The target was a DUF3261 domain-containing protein from Halioglobus, possibly a single domain of it. Its binding site lay across several strands and adjoining loops, where hydrophobic side chains sat among charged ones.

Target sequence: MTHCFQSFLRCLTLVLFAAQTQAHPSHTSFAEIGWAESGEQLEVALRVIPEDLEEVLALQQGRAVTLMDSPAVQSMVHTWLSEEFRVYAGDSLLPIALVGMELESYRASWLFFTVNASPDEKLTLQNRILIRHNSAARARVQINTVQRLWQPANDRMTFTDEHPQSLWVPQQ

Starting 70-residue minibinder: MLLAEVQKGENYKYQVYRRDNDDDDDDDDDDDDLNAPYKVFIRQRQPDGTGALNKIKRFDRYEDVEAFVQ

Computed backbone of the complex, before any changes:
Amino acid sequence: MTHCFQSFLRCLTLVLFAAQTQAHPSHTSFAEIGWAESGEQLEVALRVIPEDLEEVLALQQGRAVTLMDSPAVQSMVHTWLSEEFRVYAGDSLLPIALVGMELESYRASWLFFTVNASPDEKLTLQNRILIRHNSAARARVQINTVQRLWQPANDRMTFTDEHPQSLWVPQQ
Amino acid sequence: MLLAEVQKGENYKYQVYRRDNDDDDDDDDDDDDLNAPYKVFIRQRQPDGTGALNKIKRFDRYEDVEAFVQ
């Protein structure tokens, strides 16, 4: 009788532990970038871990932040993006505009924004998304990847603390 | 490749894309949402008349796209 009860408790414990380990293992972000229909803006879809986003916004605000699509969170995200995702034409920092957010999933937060850019310009992308947050607070490596929209998966750029920027070559 | 465009009300346009690369079968499960064969770009009409990319929905199967965009 006691063996069946102990076996049940061990199985239940393993199931609960396995469920708790379903957190995403990587501190990664990645973005898909393509040209807007107008040809005068880059469009960016950026995925981050929701807990990382909440933490960095909370540090920025000095209080807890609940992710929701509100004007206050939109403003916080725009400020944070402008600091950590930068596109330059030569020495000129190009403006970002936040267009949309998907904050419902506990697995991923998606941020949609534009960068005012011309396809005739040589662009430098600095992607420091969460690099300062993770290295300062947690002593861990943040890996940021960028893929052009509808490009092969192996055509990705990677950004780390040691290599936070890359030349962005326009694609036809 | 662009498969379809569907106007949804006055302010939204859905663009259905299929991934063009048939030999892109890499099996990294962590990248499933980046490698989905179907994407629906949801563009929201802006005051200047352009359609800004507001959301991307990703699907493994075309019938799920059809149900979503109906």

All structures and outcomes below were computed predictions, not laboratory measurements.

The binder's fourth strand ran alongside target residues Val99 to Glu102, its second and third strands covered target Trp150, and an acidic loop reached target Phe30 and Arg47. Each mutant was built on, and compared with, the best design so far, called the baseline.

## Mutant 1

Q15E + I56L ranked far lower than the starting design and was discarded. Binder Gln15, on strand 2, had grazed target Glu37, while binder Ile56, on strand 4, had rested against target Phe112. The mutant could not be placed reliably on the target. A new carboxylate may have repelled Glu37, or the different branching of leucine may have spoiled the fit.

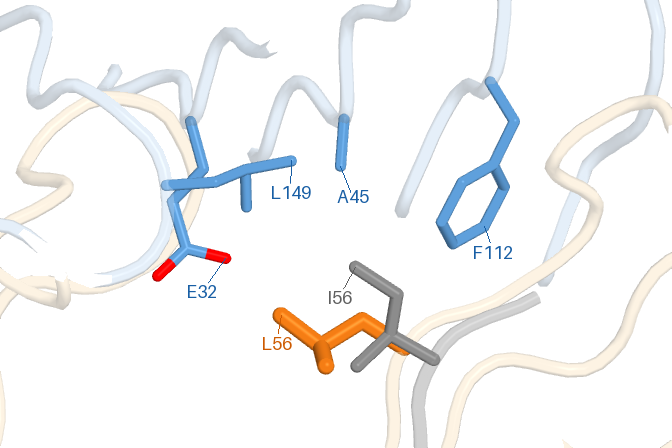
I56L is overlaid on the earlier pose, with the old side chain gray, the new one orange, and target Glu32, Ala45, Phe112 and Leu149 blue. In every panel, a dashed line is a polar contact in that particular model; some don't hold up in repeat predictions, and the text doesn't count them.

## Mutant 2

N54F was predicted to bind better and became the baseline. On strand 4, binder Asn54 had hydrogen-bonded to the backbone of target Val99, whereas phenylalanine lay against both Val99 and Gly100. Glycine leaves the backbone exposed, and covering that flat patch with a ring was probably worth more than the lost hydrogen bond.

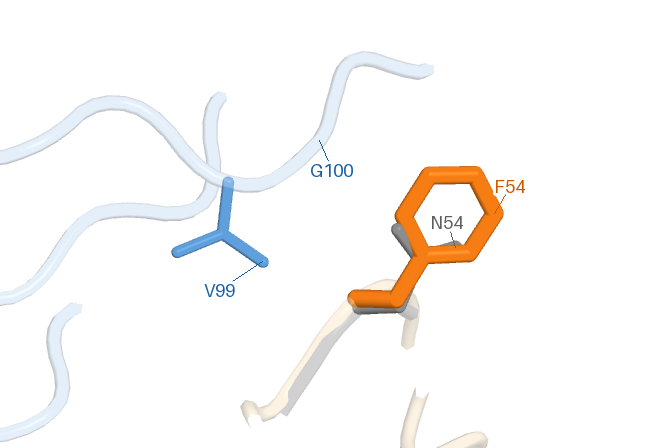
N54F is shown with target Val99 and Gly100.

## Mutant 3

K39Y ranked about level with the baseline and was not kept. Binder Lys39, on strand 3, had formed a salt bridge with target Glu32, while tyrosine leaned on target Trp150 instead. The aromatic contact apparently made up for the charge pair without surpassing it.

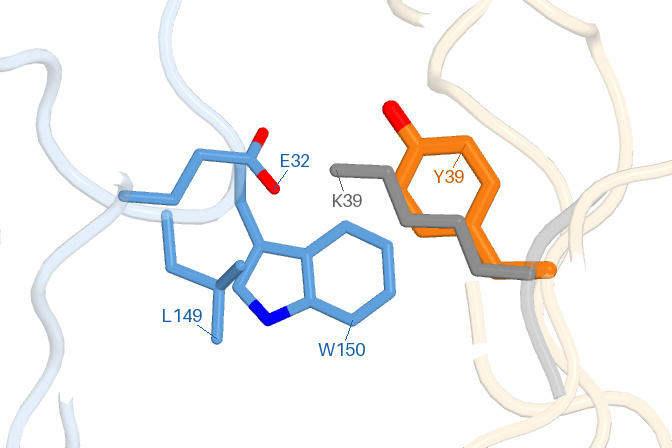
K39Y is shown with target Glu32, Leu149 and Trp150.

## Mutant 4

The calculation disfavored F41H + I56V. Binder Phe41, on strand 3, had covered target Leu149 and Trp150, but the smaller, more polar histidine made no lasting contact. Binder Tyr17 also lost its hold on Trp150, although binder Lys57 gained packing against target Glu102. Valine at position 56 still met target Phe112, which suggested, without proving, that the damage arose mainly at position 41.

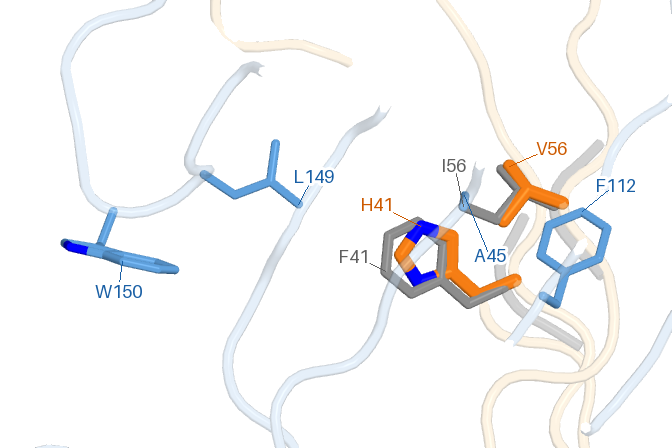
F41H + I56V is shown with target Ala45, Phe112, Leu149 and Trp150.

## Mutant 5

D26Y + K39V + R43W + F54W was far inferior by the score. No dependable complex emerged. The substitutions removed the strand 3 salt bridges from binder Lys39 and Arg43 to target Glu32 and Glu43, respectively, and enlarged the ring over target Val99 and Gly100. Binder Asp26, in the loop, had no stable partner to lose. Poorer charge pairing was a plausible cause, although added bulk may also have contributed.

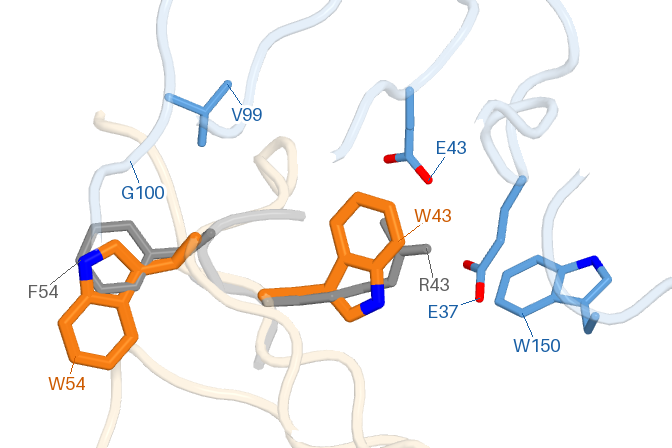
R43W + F54W is overlaid on the earlier pose beside target Glu37, Glu43, Val99, Gly100 and Trp150.

## Mutant 6

I56Y was predicted to bind far worse. Binder Ile56 had nestled against target Phe112, and this substitution alone left the binder without a convincing placement. The space there probably suited a compact aliphatic side chain and could not take a large ring with a polar tip.

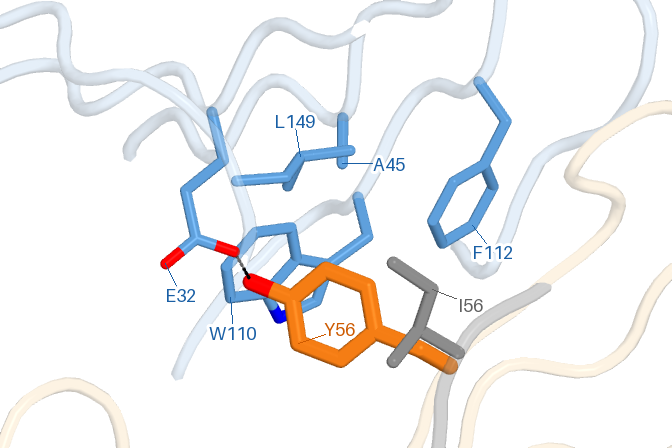
I56Y is shown with target Glu32, Ala45, Trp110, Phe112 and Leu149.

## Mutant 7

Q15L + Q44M was strongly disfavored by the calculation. In the baseline, binder Gln15 hydrogen-bonded to target Glu37, and binder Gln44, on strand 3, only brushed target Val99. Leucine cannot supply that side-chain hydrogen bond, which may have mattered, but the mutant's position was too uncertain to confirm this.

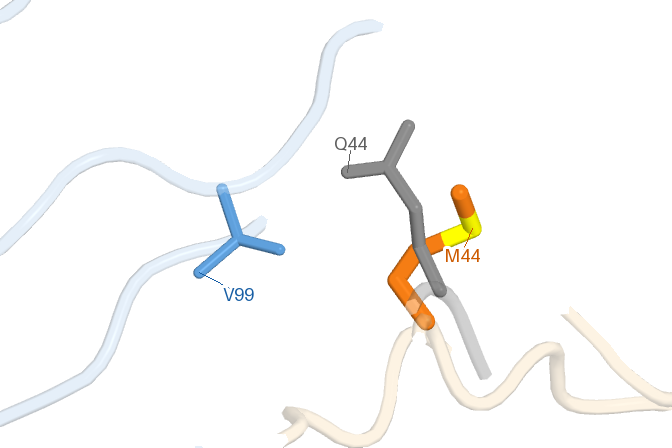
Q44M is overlaid on the earlier pose beside target Val99.

## Mutant 8

N21D + F41I ranked lower. Binder loop position 21 lost a marginal contact with target Pro152, and isoleucine at position 41 did not keep the packing against target Leu149 and Trp150. The interface also shifted: binder Arg43 and Gly51 gained contacts with target Glu37, while binder Ala52 and Phe54 left the patch around target Val99. Together with the histidine result, this suggested that position 41 needed a side chain both broad and nonpolar.

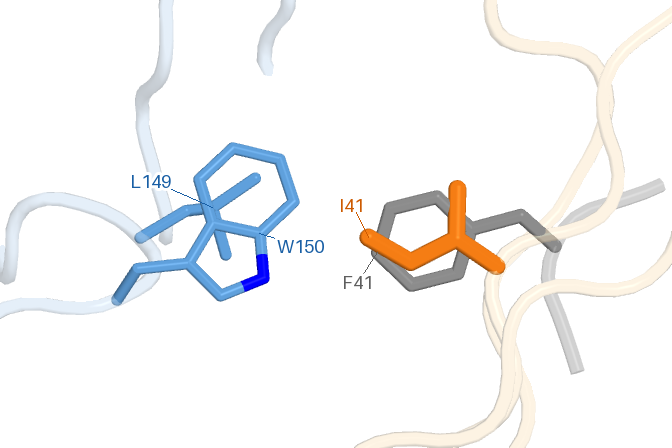
F41I is shown with target Leu149 and Trp150.

## Mutant 9

Far worse binding was predicted for D26E + L34F + Q44I + F54L, and no clear arrangement was found. Binder Leu34, in the loop, had fitted among target Phe30, Arg47 and Trp110, where phenylalanine may have been too bulky. Leucine at binder position 54 also removed the ring over target Val99 and Gly100. The other two positions had made little or no contact.

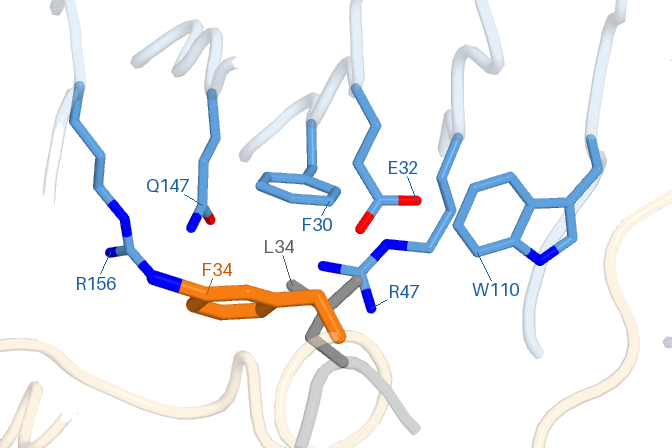
L34F is shown with target residues including Phe30, Arg47 and Trp110.

## Mutant 10

Y17L + L34V + Q46F + F54M ranked far below the baseline. It removed the binder rings facing target Trp150 (Tyr17, strand 2) and target Val99 and Gly100 (Phe54), and shortened binder Leu34 beside target Phe30 and Trp110. Binder Gln46, on strand 3, had only skimmed Val99. The complex was poorly defined, perhaps because several hydrophobic contacts were eroded at once.

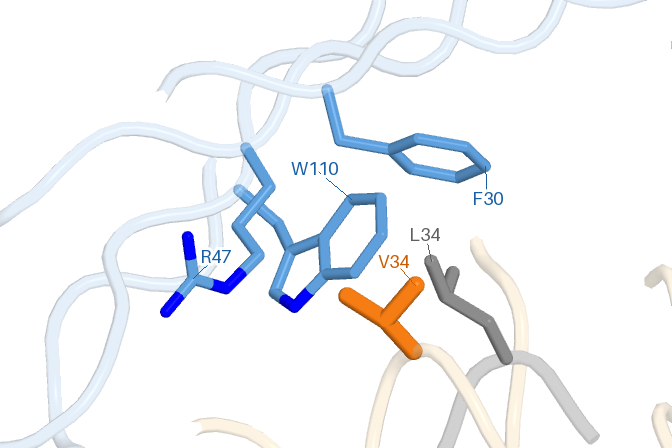
L34V is shown with target Phe30, Arg47 and Trp110.

## Mutant 11

By the score, D33F + L34I + G51Y + I56F was greatly inferior. In the binder loop, it removed the salt bridge from Asp33 to target Arg47 and reshaped the neighboring leucine. On strand 4, it added rings near target Glu43 and Phe112. No trustworthy structure resulted. Crowding at binder position 56 would agree with I56Y, but was not isolated here.

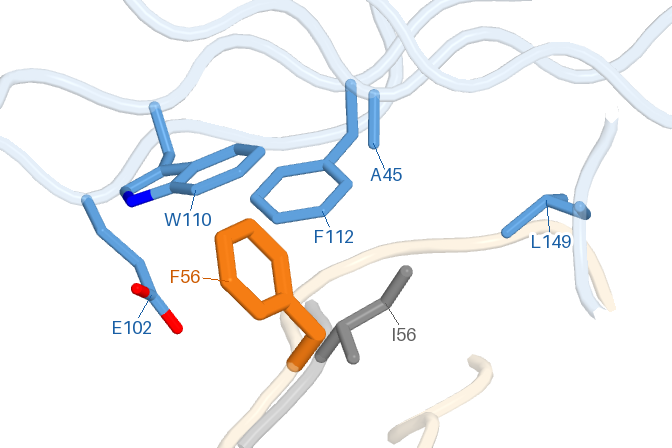
I56F is overlaid on the earlier pose beside target Ala45, Glu102, Trp110, Phe112 and Leu149.

## Mutant 12

A52L + K55R was favored by the calculation and joined N54F in the baseline. Both substitutions lay on strand 4. Binder Ala52 had touched target Val99, and the longer leucine reached target Thr114 as well. Binder Lys55 had rested on target Glu102 and Phe112; arginine kept the former contact and hydrogen-bonded to the backbone of target Met101, as lysine had in the starting design. Binder Leu53 now met Phe112, and binder Arg43 gained packing against target Glu37. Fuller contact along the strand probably helped, though neither substitution could be credited alone.

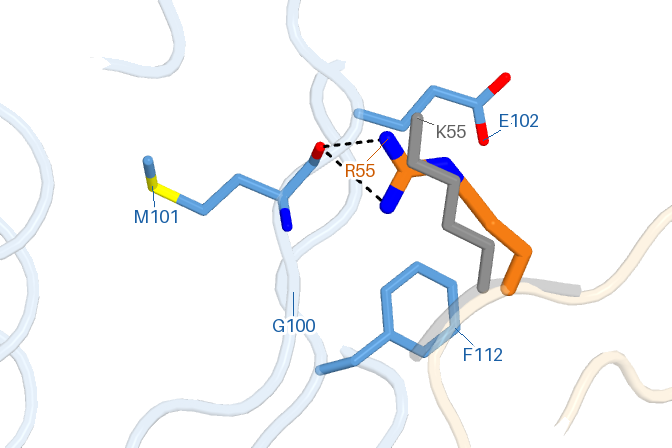
K55R is shown with target Gly100, Met101, Glu102 and Phe112.

## Mutant 13

Y17M + Q46R + K57R + R58Y was predicted to bind far worse than the new baseline. Binder Met17 still met target Trp150, binder Arg57 kept the salt bridge to target Glu102, and position 46 lost only a glancing contact. Binder Tyr58, on strand 4, stayed against target Trp110 but replaced the salt bridge to target Glu32 with a hydrogen bond. Binder Leu53 and Phe54 also parted from target Phe112 and Val99, respectively. These losses may have contributed, but new contacts formed elsewhere, and the size of the drop was not fully explained.

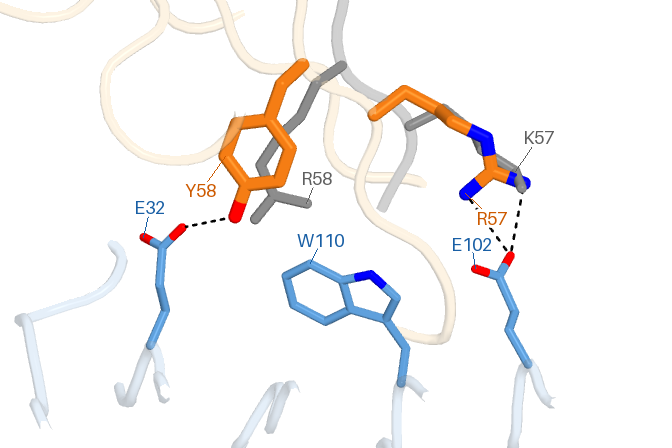
K57R + R58Y is shown with target Glu32, Glu102 and Trp110.

## Mutant 14

The calculation strongly disfavored D33S + F41Y + Q46L + K57S and did not settle on a binding mode. Serine removed the salt bridge from binder Lys57 to target Glu102, and tyrosine added a hydroxyl to the ring that had covered target Leu149 and Trp150. Either could have been costly. Binder Asp33 and Gln46 had made only faint contact in this baseline.

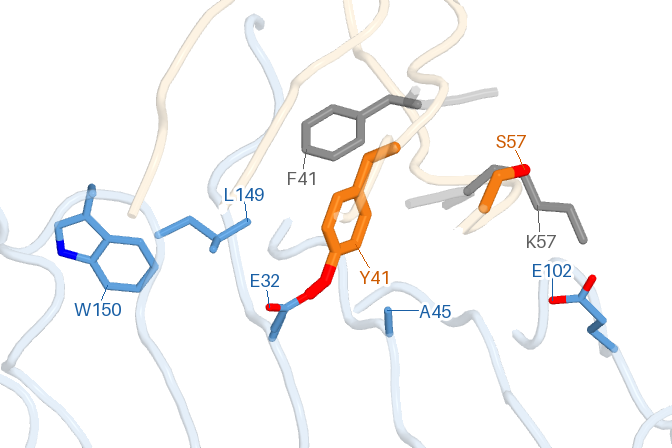
F41Y + K57S is shown with target Glu32, Ala45, Glu102, Leu149 and Trp150.

## Mutant 15

K39Y + R43N + Q44I + K57Y ranked far lower. Binder Lys39 had paired with target Glu32, binder Arg43 with target Glu37 and Glu43, and binder Lys57 with target Glu102, whereas binder Gln44 was peripheral. The mutant had no reliable placement. Since K39Y alone had been neutral in an earlier baseline, the other substitutions or the combined loss of positive charge seemed more likely responsible.

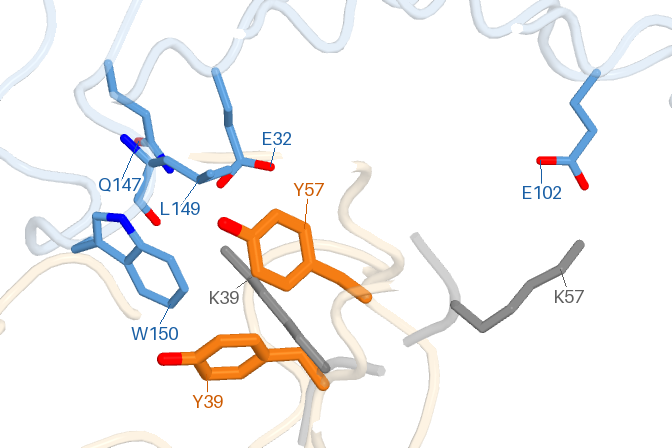
K39Y + K57Y is overlaid on the earlier pose beside target Glu32, Glu102, Gln147, Leu149 and Trp150.

## Mutant 16

L34E + K39R + L52A + F54V was much inferior by the score. Binder Glu34 kept contact with target Phe30 and formed a salt bridge with target Arg47, but no longer reached target Trp110. Binder Arg39 still paired with target Glu32 and added a hydrogen bond to the backbone of target Leu149. The smaller residues at binder positions 52 and 54 held target Val99 but lost Thr114 and Gly100, and binder Lys13 lost its salt bridge to target Glu37. The new polar contacts apparently could not offset the reduced packing.

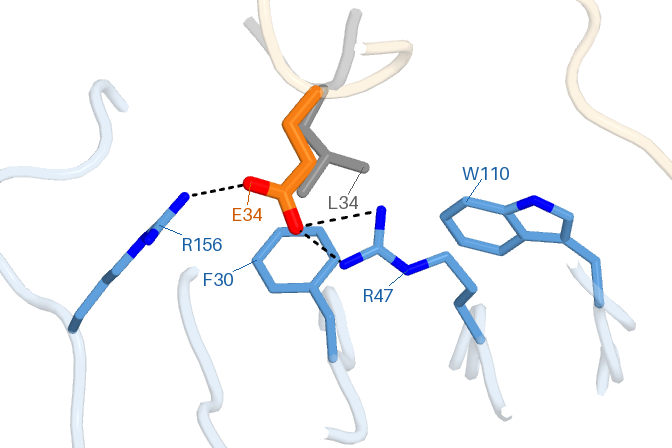
L34E is shown with target Phe30, Arg47, Trp110 and Arg156.

## Mutant 17

D24L + D26L + D27I + G51F ranked higher and was carried forward. None of the three loop aspartates had held a stable contact. Binder Ile27 now lay against target Phe30 and Arg156, binder Leu26 grazed Arg156, and binder Leu24 remained free. The backbone of binder Asp25 gained a hydrogen bond to Arg156, and binder Asp31 a salt bridge to target Arg107. Like the glycine before it, binder Phe51 only brushed target Glu37 and Glu43. A more hydrophobic loop probably settled more closely on the target, although no substitution was tested separately.

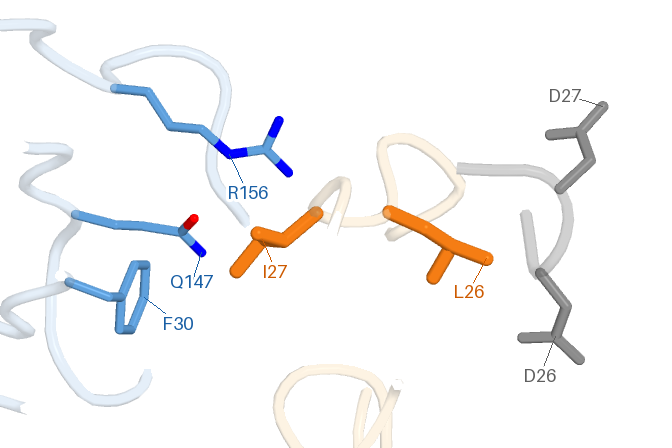
D26L + D27I is shown with target Phe30, Gln147 and Arg156, with the old binder overlaid on the new pose.

## Final design

Mutant 17 was the best design overall. It carried D24L + D26L + D27I + G51F + A52L + N54F + K55R, had a confidently modelled interface, and was predicted to bind far better than the starting design.

Final sequence: MLLAEVQKGENYKYQVYRRDNDDLDLIDDDDDDLNAPYKVFIRQRQPDGTFLLFRIKRFDRYEDVEAFVQ

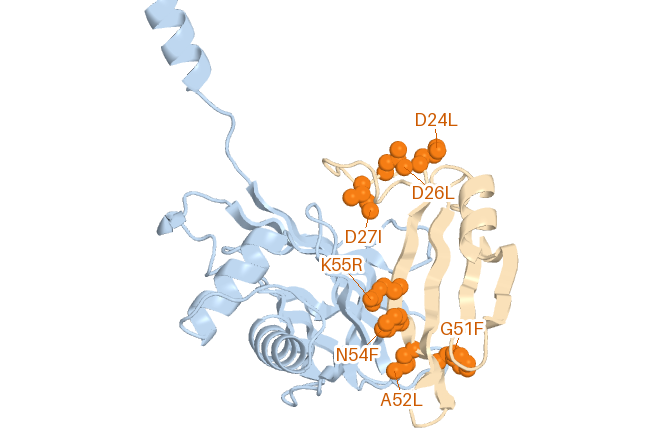
The final complex is shown with the target pale blue, the binder pale orange, and side chains that differ from the start as orange spheres.

The predictions favored a binder whose fourth strand combined backbone hydrogen bonding with well-fitted hydrophobic side chains: Leu52 against target Val99 and Thr114, Phe54 over target Val99 and Gly100, and a compact Ile56 against target Phe112. Beyond that strand, the favored design kept binder Phe41 and Tyr17 on target Trp150 and aliphatic residues at loop positions 27 and 34 around target Phe30.

Complementary charges surrounded this packing. Binder Lys39 and Arg58 faced target Glu32, and binder Lys13, Arg43 and Lys57 faced target Glu37, Glu43 and Glu102, respectively, while loop aspartates paired with target Arg47 and Arg107. Position 39 also tolerated tyrosine. The clearest substitution to avoid was tyrosine at position 56. On the less direct evidence of combined substitutions, the predictions also disfavored replacing binder Phe41, Leu34 or Gln15, shrinking positions 52 and 54, and removing several positive charges together.